# Substitutions in an antibody Fv against an anti-sigma factor antagonist

The target was an anti-sigma factor antagonist from Verrucomicrobiota.

Target sequence (residues cited without a prefix): MQITKSEQGSWVVLTLVGKLDNTGAAELEAALLPLLTGGSVVLDFTEIEYVASSGFRALMVGLKQQTANQGRFVLAAMSEPVRRFFDIAGLGRVFKIVNTVQSVVDGGV

Starting Fv (heavy chain H: and light chain L:, each numbered sequentially): VH: EVKLLESGGGLVKPGGSLKLSCTASGITVSESRMSWVRQIPEKRLEWVASIYTSGVTSYPDSVAGRFTISRDNVRNILYLQMSSLRSEDTALYYCARGVFFDYWGQGTLVTVSS VL: DIVMTQAAFSNPVTLGTSASISCRSTKSLLYDDGPSSLYWYLQKPGQSPQLLIYQGSYRYSGVPNRFSSSGSGTDFTLRISRVEAEDVGVYYCAQKMDRPYTFGGGTKLEIK

Here is the predicted structure of the unmutated complex.
């Protein structure tokens, strides 16, 4: 999995390409957890192909850490097929999910 | 409603060049992975190019160095520049949206014949 | 390259009965703890392909639940229960595990 960090306004944007399986989830945790210090972080799912149980666990760890630090943790830009992975896992209401990265930056969350 | 419409197909001689266009509405071509897939009439589908949202491109060896995928974000158009065309490039060329190819255009026919 | 193999024709079916379409890959489509990277597309007569199934067995939005995909690794089956006249067309399996992404030759579903 390829992970690219950028900044837009006060938001740190992580762009994700590939699969959130065991390998991808470990790479995500390594890149994500140091950034979860109470600021605003958005993950861009435009190029995500699949999210396995290991991927959901990594995202839950991130959500818990950012919540504990009173930060914002947002998932963005999922296609309908990708959103269904969350719905089937019973996690569709757990995360803040928005349609575009730009809507987070422009309108705040 | 997502609509993809290909154009620019036609008859071309071997060694020639042709540029295909895919006009998109209901989506923004820069906000999805976009791809070209071709179909030999009543036969196999073959992936030929992708452009990622980052602008990175990818091709199979069969067309690498001869085909170039690109986009015009202002006009919302996807392109396929084809050069050094061969008879085996004769096919119906589709543009397709996304990681999953969940939207396809109607195709534009390219015929490479001497 | 991963070769995807399908028979060119299914056995003709009577409307309202079940049909099965087989697909085989030359390499396992399983990677890590994810599903098989297998896709099914339907091309109806005179139309472009449409997505039916993604990532092994997930039905695309709007696809009826009478379509299901099963199998693992290298051997896959698309099952259509209660075949309807609108199901006529060519069914393609595809893999997106390794580049180049490759399609099967297609299987034509025929009605008796």
């Amino acid at each position: 999995m390829q992970i690219t960090k950028s900044e837009q306004g006060s938001w740190v944007v992580l762009t994700l390409v590939g699969k959130l399986d065991n390998t991808g989830a470990a790479e995500l945790e390594a890149a994500l957890l140091p950034l979860l210090t109470g600021g605003s972080v958005v993950l861009d799912f435009t190029e995500i192909e699949y999210v396995a149980s290991s991927g959901f666990r990594a995202l839950m760890v991130g959500l818990k850490q950012q919540t504990a630090n009173q930060g914002r943790f947002v998932l963005a830009a999922m296609s309908e097929p990708v959103r269904r992975f969350f719905d089937i896992a019973g996690l569709g209401r757990v995360f803040k999910i928005v349609n575009t990265v730009q809507s987070v930056v422009d309108g705040g969350v | 409603e997502v609509k993809l419409l290909e154009s620019g197909g036609g008859l071309v001689k071997p060694g020639g060049s042709l540029k295909l266009s895919c006009t998109a509405s209901g989506i923004t071509v820069s906000e999805s992975r976009m791809s070209w897939v071709r179909q030999i009439p009543e036969k196999r589908l073959e992936w030929v190019a992708s452009i990622y949202t980052s602008g990175v491109t990818s091709y199979p060896d069969s067309v690498a160095g001869r085909f170039t995928i690109s986009r015009d974000n202002v006009r919302n158009i996807l392109y396929l520049q084809m050069s050094s065309l061969r008879s085996e490039d004769t096919a119906l060329y589709y543009c397709a949206r996304g990681v999953f190819f969940d939207y396809w255009g109607q195709g534009t026919l390219v015929t490479v014949s001497s | 390259d991963i070769v995807m193999t399908q028979a060119a024709f299914s056995n003709p079916v009577t409307l309202g009965t079940s049909a099965s379409i087989s697909c085989r890959s030359t390499k396992s489509l399983l990677y890590d703890d994810g599903p098989s990277s297998l896709y099914w597309y339907l091309q109806k007569p005179g139309q472009s392909p449409q997505l039916l199934i993604y990532q092994g067995s997930y039905r695309y939005s709007g696809v009826p639940n009478r379509f299901s995909s099963s199998g693992s690794g290298t051997d896959f089956t698309l099952r259509i229960s209660r075949v309807e006249a609108e199901d006529v067309g060519v069914y393609y399996c595809a893999q997106k595990m390794d580049r180049p992404y490759t399609f099967g030759g297609g299987t034509k579903l025929e009605i008796k």

All structures and outcomes were computed, by predicting each complex and assessing its interface, and none was measured.

## Round 1: L:p.Ser37Gln

In CDR-L1, L:p.Ser37Gln was predicted to diminish binding relative to the starting design. Serine had only grazed Lys19, whereas the longer glutamine rested against Tyr50. The L:Arg59 backbone gained a hydrogen bond to Arg84, but L:Tyr58 lost both its hydrogen bond and its packing with Tyr50. Glutamine may have displaced a better partner, and the starting design remained the current lead.

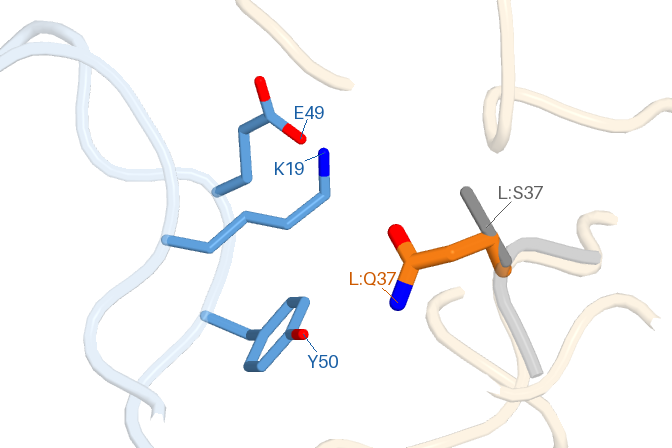
L:p.Ser37Gln is shown with the old side chain in gray, the new one in orange, and target Lys19, Glu49 and Tyr50 in blue. Throughout, dashed lines are the polar contacts of just the one model drawn; the discussion ignores those that don't recur across predictions.

## Round 2: L:p.Asp33Glu

The CDR-L1 substitution L:p.Asp33Glu was predicted to be neutral and was not kept. Aspartate had hydrogen-bonded to Ser54 and the Asn22 backbone while lying near the similarly charged Asp21. Glutamate preserved those bonds, avoided the close approach of charges, and reached Ala52 and the Ser53 backbone. These apparent gains brought no computed advantage.

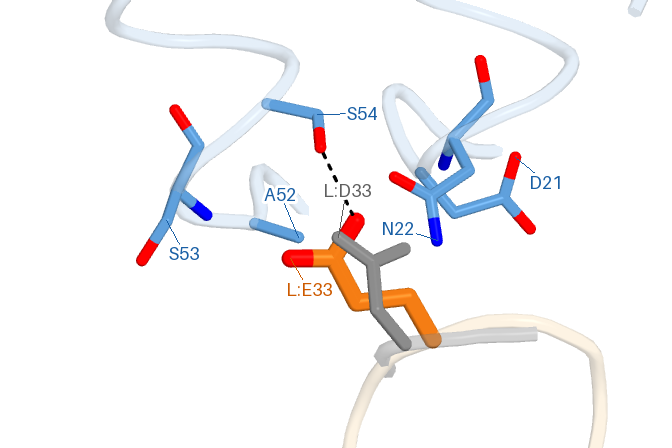
L:p.Asp33Glu is shown with target Asp21, Asn22, Ala52, Ser53 and Ser54.

## Round 3: L:p.Asp33Gly

Predicted affinity decreased with L:p.Asp33Gly, which was discarded. The position lost its hydrogen bonds to Asn22 and Ser54. Although L:Tyr31 now met Tyr50, bonds from L:Asp32 to the Asn22 backbone and from L:Tyr58 to Tyr50 also disappeared. Together with round 2, this suggested that a hydrogen-bonding side chain mattered here more than its exact length.

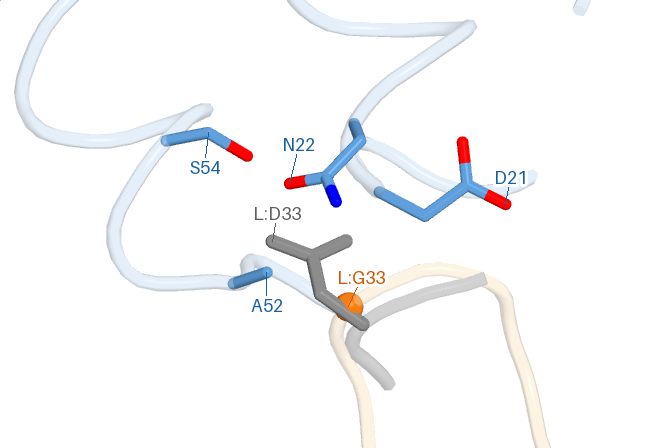
L:p.Asp33Gly is shown with target Asp21, Asn22, Ala52 and Ser54.

## Round 4: L:p.Pro35Gly

Also in CDR-L1, L:p.Pro35Gly was predicted to boost binding, and the variant became the current lead. Glycine gave up most of proline's contact with Tyr50, but L:Tyr31 settled against that ring, L:Asp33 against Ala52, and H:Phe100 against Phe85. The charge of L:Asp33 no longer crowded Asp21, although L:Asp32 and L:Asp33 each lost a hydrogen bond to Asn22. Proline restricts the backbone, so glycine plausibly freed the loop to fit better.

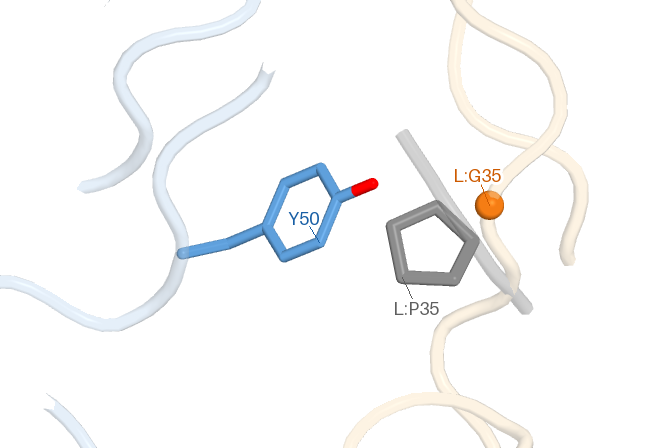
L:p.Pro35Gly is shown beside target Tyr50.

## Round 5: H:p.Ser32Met

With H:p.Ser32Met in CDR-H1, the Fv was more likely to bind, by the model, and the substitution was carried forward. Both the small, polar serine and the longer, hydrophobic methionine merely brushed Thr46, so the contacts did not explain the gain.

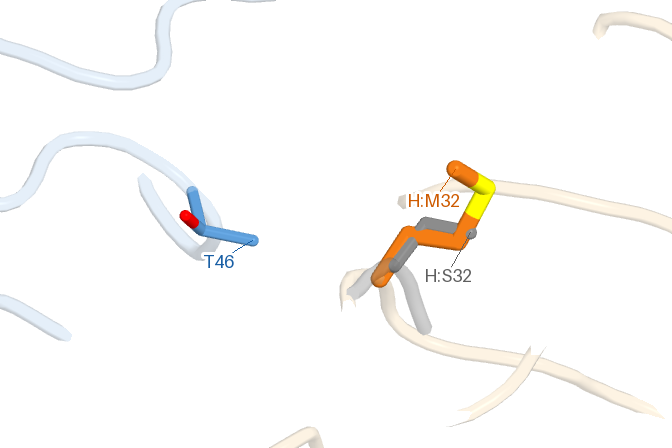
H:p.Ser32Met is shown beside target Thr46.

## Round 6: H:p.Phe100Tyr + L:p.Asp32Tyr

The pair H:p.Phe100Tyr + L:p.Asp32Tyr was predicted to be strongly deleterious and was dropped. In CDR-H3, H:Tyr100 added a hydrogen bond to the Glu49 backbone but lost contact with Phe85. In CDR-L1, L:Tyr32 still touched Asn22 but lacked aspartate's bonds to Ser54 and the Asn22 backbone. Its neighbor L:Asp33 left Tyr50 and bonded to Ser53. This round alone could not assign the loss to either substitution.

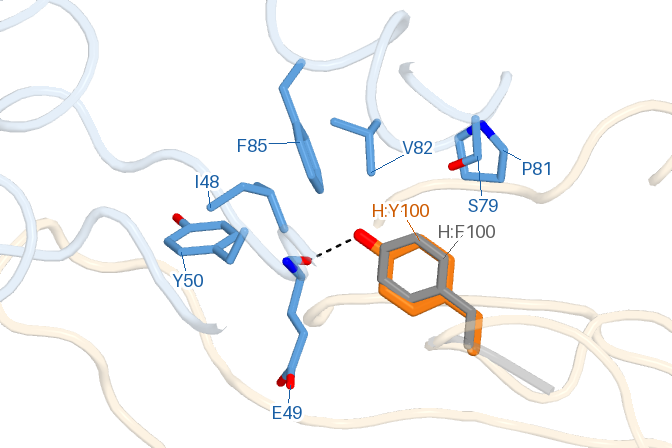
H:p.Phe100Tyr is shown with target residues including Glu49, Pro81, Val82 and Phe85.

## Round 7: L:p.Tyr58Leu

Predicted affinity decreased sharply with L:p.Tyr58Leu in CDR-L2, so tyrosine stayed. Both side chains lay against the helical residues Phe85 and Ile88, and the unchanged partners left the loss unexplained. A broad aromatic ring may cover this hydrophobic patch better than a branched aliphatic group does.

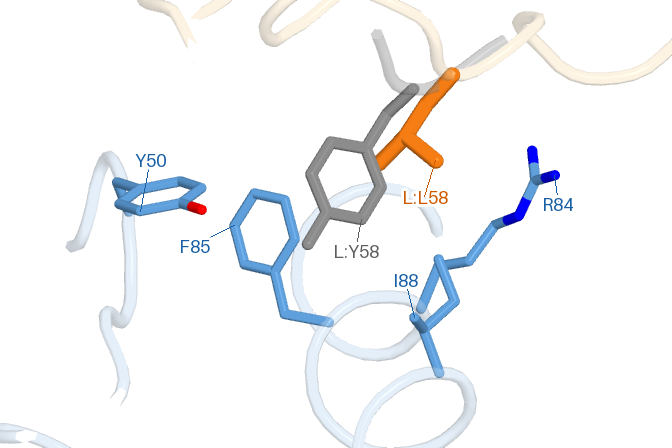
L:p.Tyr58Leu is shown with target Tyr50, Arg84, Phe85 and Ile88.

## Round 8: H:p.Asp102Leu

The CDR-H3 substitution H:p.Asp102Leu made the Fv less likely to bind, by the model, and was set aside. Aspartate had scarcely reached Pro81, while leucine packed against it. The added contact did not account for the decline, which may instead have reflected a role for aspartate in shaping the loop.

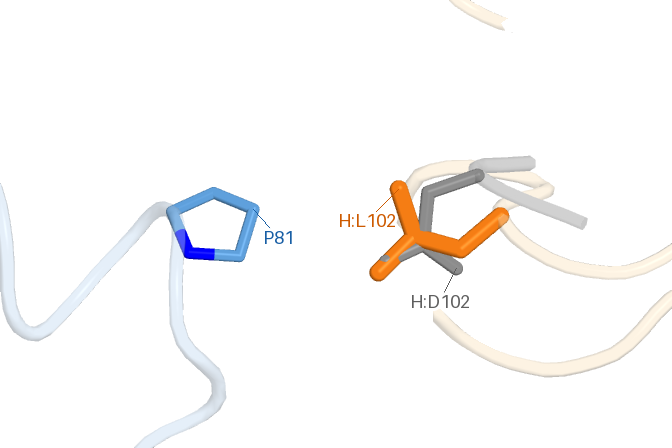
H:p.Asp102Leu is shown beside target Pro81.

## Round 9: H:p.Phe100Tyr

On its own, H:p.Phe100Tyr left predicted affinity essentially unchanged, and the current lead kept phenylalanine. Either ring fitted against Glu49, Pro81 and Val82. Tyrosine again traded the Phe85 contact for a bond to the Glu49 backbone, while L:Asp33 gained one to the Ser53 backbone. The large loss in round 6 therefore probably arose from L:p.Asp32Tyr, alone or through the combination.

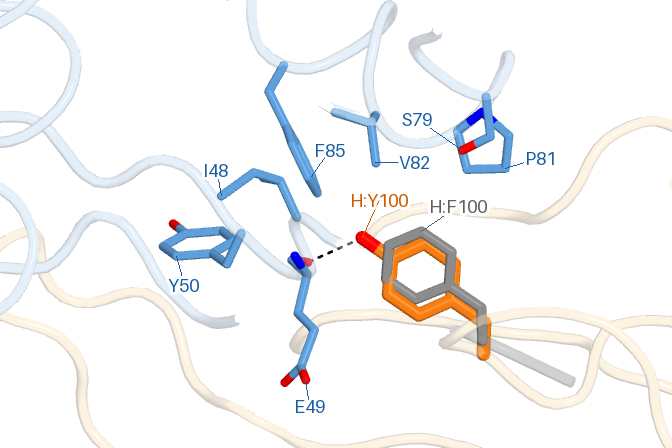
H:p.Phe100Tyr is shown among target residues including Glu49, Pro81, Val82 and Phe85.

## Round 10: L:p.Asp32Ser

L:p.Asp32Ser was predicted to be neutral and was not adopted. Serine lost aspartate's bonds to Ser54 and the Asn22 backbone but bonded to the Asn22 side chain, and L:Asp33 gained a bond to the Ser53 backbone. Given the earlier result with tyrosine, this position seemed to suit a small polar residue, with or without a charge.

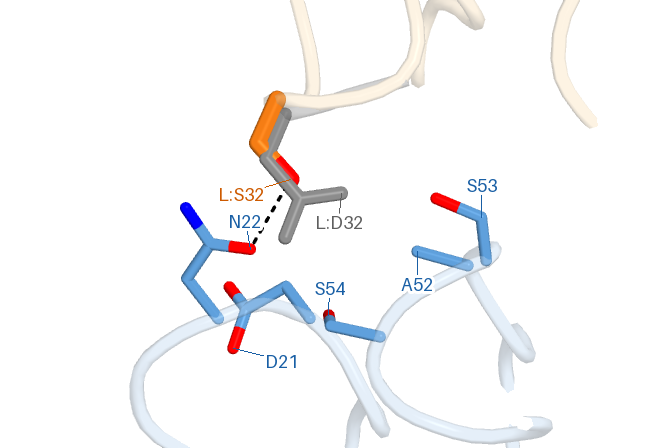
L:p.Asp32Ser is shown with target Asp21, Asn22, Ala52, Ser53 and Ser54.

## Round 11: L:p.Tyr31Trp

Enlarging a CDR-L1 ring through L:p.Tyr31Trp was predicted to diminish binding, so the current lead stood. Like tyrosine, tryptophan lay against Lys19 and Tyr50, and L:Asp32 gained hydrogen bonds to Asn22 and Thr23. However, L:Asp33 lost its hold on Tyr50, and the L:Lys96 backbone lost its bond to Lys19. The bulkier indole may have disturbed these neighbors.

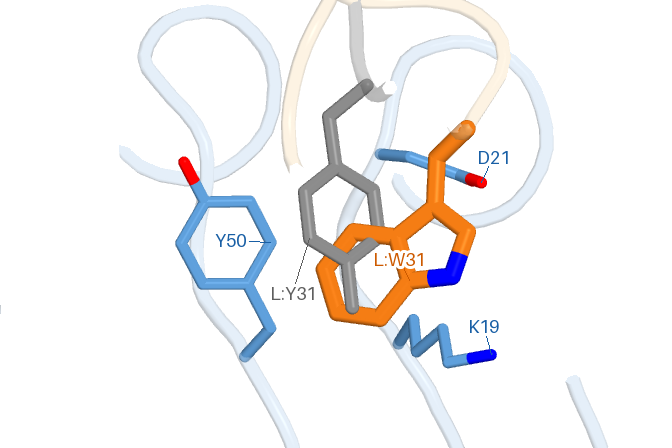
L:p.Tyr31Trp is shown with target Lys19, Asp21 and Tyr50.

## Round 12: H:p.Phe100Lys

By the model, H:p.Phe100Lys made the Fv far less likely to bind, and it was rejected. The variant could not be placed reliably on the target, so its contacts were unknown. Phenylalanine had rested on Glu49, Pro81, Val82 and Phe85. Since tyrosine was tolerated, this largely nonpolar site probably preferred a ring to a flexible, charged chain.

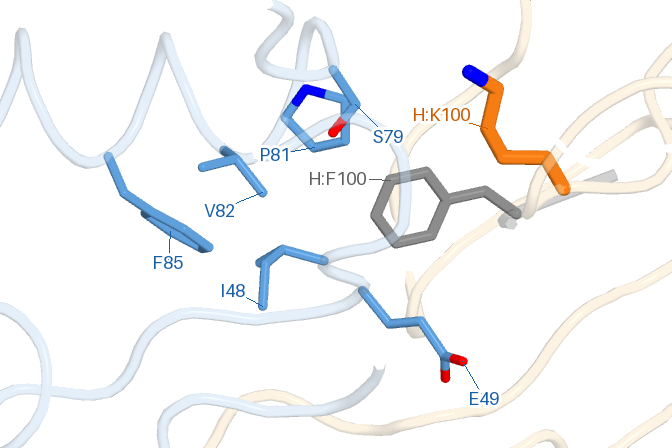
H:p.Phe100Lys is shown with target residues including Glu49, Pro81, Val82 and Phe85.

## Round 13: H:p.Val99Arg

In CDR-H3, H:p.Val99Arg was predicted to be severely deleterious and was discarded. Valine had sat against Glu47 and Glu49, whose charges might have attracted arginine, yet no dependable model of the new complex emerged. Arginine may simply have been too large for the space.

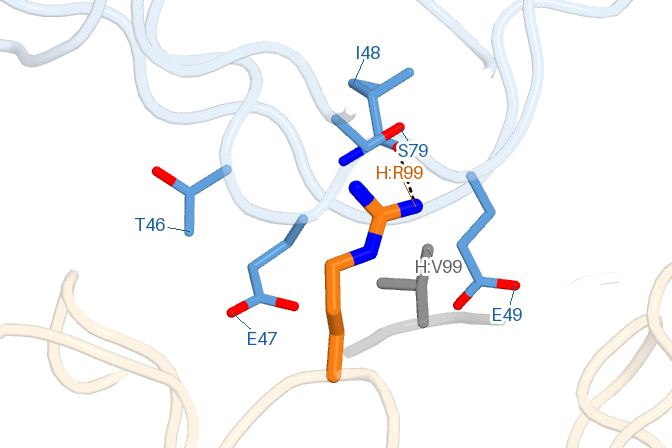
H:p.Val99Arg is shown with target Thr46, Glu47, Ile48, Glu49 and Ser79.

## Round 14: H:p.Tyr52Gly + L:p.Met97Trp

Predicted affinity increased with H:p.Tyr52Gly + L:p.Met97Trp, and both entered the current lead. In CDR-H2, tyrosine had covered Val17 and Glu47, whereas glycine only skimmed Glu47. In CDR-L3, tryptophan retained methionine's backbone hydrogen bond to Lys19. Meanwhile, H:Arg33 and H:Thr53 gained packing against Glu47, although H:Arg33 lost a salt bridge to Glu49. Removing the tyrosine ring may have let them close in, but neither substitution was tested alone.

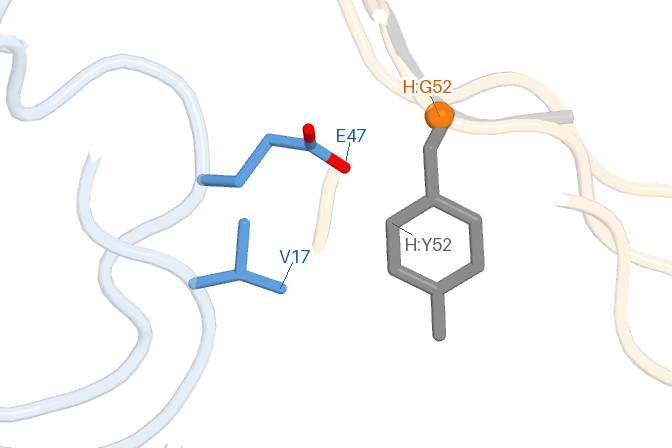
H:p.Tyr52Gly is shown with target Val17 and Glu47.

## Round 15: L:p.Tyr101Asp

The CDR-L3 substitution L:p.Tyr101Asp was predicted to be neutral and was not retained. Tyrosine had made only glancing contact with Glu49, and aspartate made no consistent target contact, suggesting that the position contributed little to the interface.

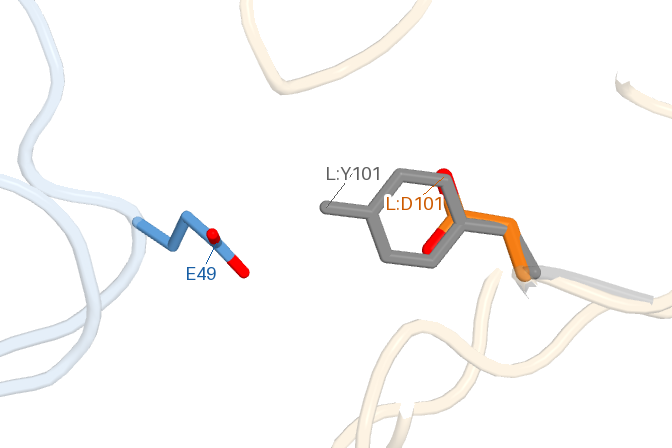
L:p.Tyr101Asp is shown beside target Glu49.

## The resulting design

The best design combined L:p.Pro35Gly + H:p.Ser32Met + H:p.Tyr52Gly + L:p.Met97Trp. Its interface was modelled with confidence, and it was predicted to bind far better than the starting Fv.

Final sequence: VH: EVKLLESGGGLVKPGGSLKLSCTASGITVSEMRMSWVRQIPEKRLEWVASIGTSGVTSYPDSVAGRFTISRDNVRNILYLQMSSLRSEDTALYYCARGVFFDYWGQGTLVTVSS VL: DIVMTQAAFSNPVTLGTSASISCRSTKSLLYDDGGSSLYWYLQKPGQSPQLLIYQGSYRYSGVPNRFSSSGSGTDFTLRISRVEAEDVGVYYCAQKWDRPYTFGGGTKLEIK

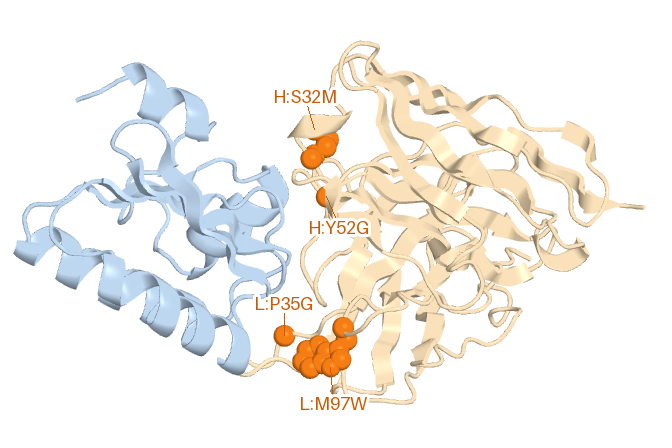
The whole final complex is shown with the target in pale blue, the binder in pale orange, and the side chains that differ from the start as orange spheres.

## What this target wants from a binder

The predictions favor aromatic side chains against the helical surface formed by Pro81, Val82, Phe85 and Ile88. That means phenylalanine or tyrosine at H:100 and tyrosine at L:58, supported by the untested L:Tyr54 and L:Tyr60.

Along the loop from Glu47 to Tyr50, the favored model keeps a compact H:Val99, a salt bridge from H:Arg33 to Glu47, and hydrogen bonds from H:Thr53 and L:Gln55. The backbones of L:Lys96 and L:Trp97 hold nearby Lys19. In CDR-L1, the predictions favor tyrosine at L:31, a small polar residue at L:32, aspartate or glutamate at L:33, glycine at L:35 and serine at L:37. They also favor H:Met32, for unclear reasons, and H:Gly52 paired with L:Trp97.

The predictions argue against long, positively charged side chains at H:99 or H:100, leucine at L:58 or H:102, glycine at L:33, and extra bulk at L:31, L:37 and probably L:32. A new contact did not by itself raise predicted affinity, so each substitution is best judged together with what its neighbors gain or lose.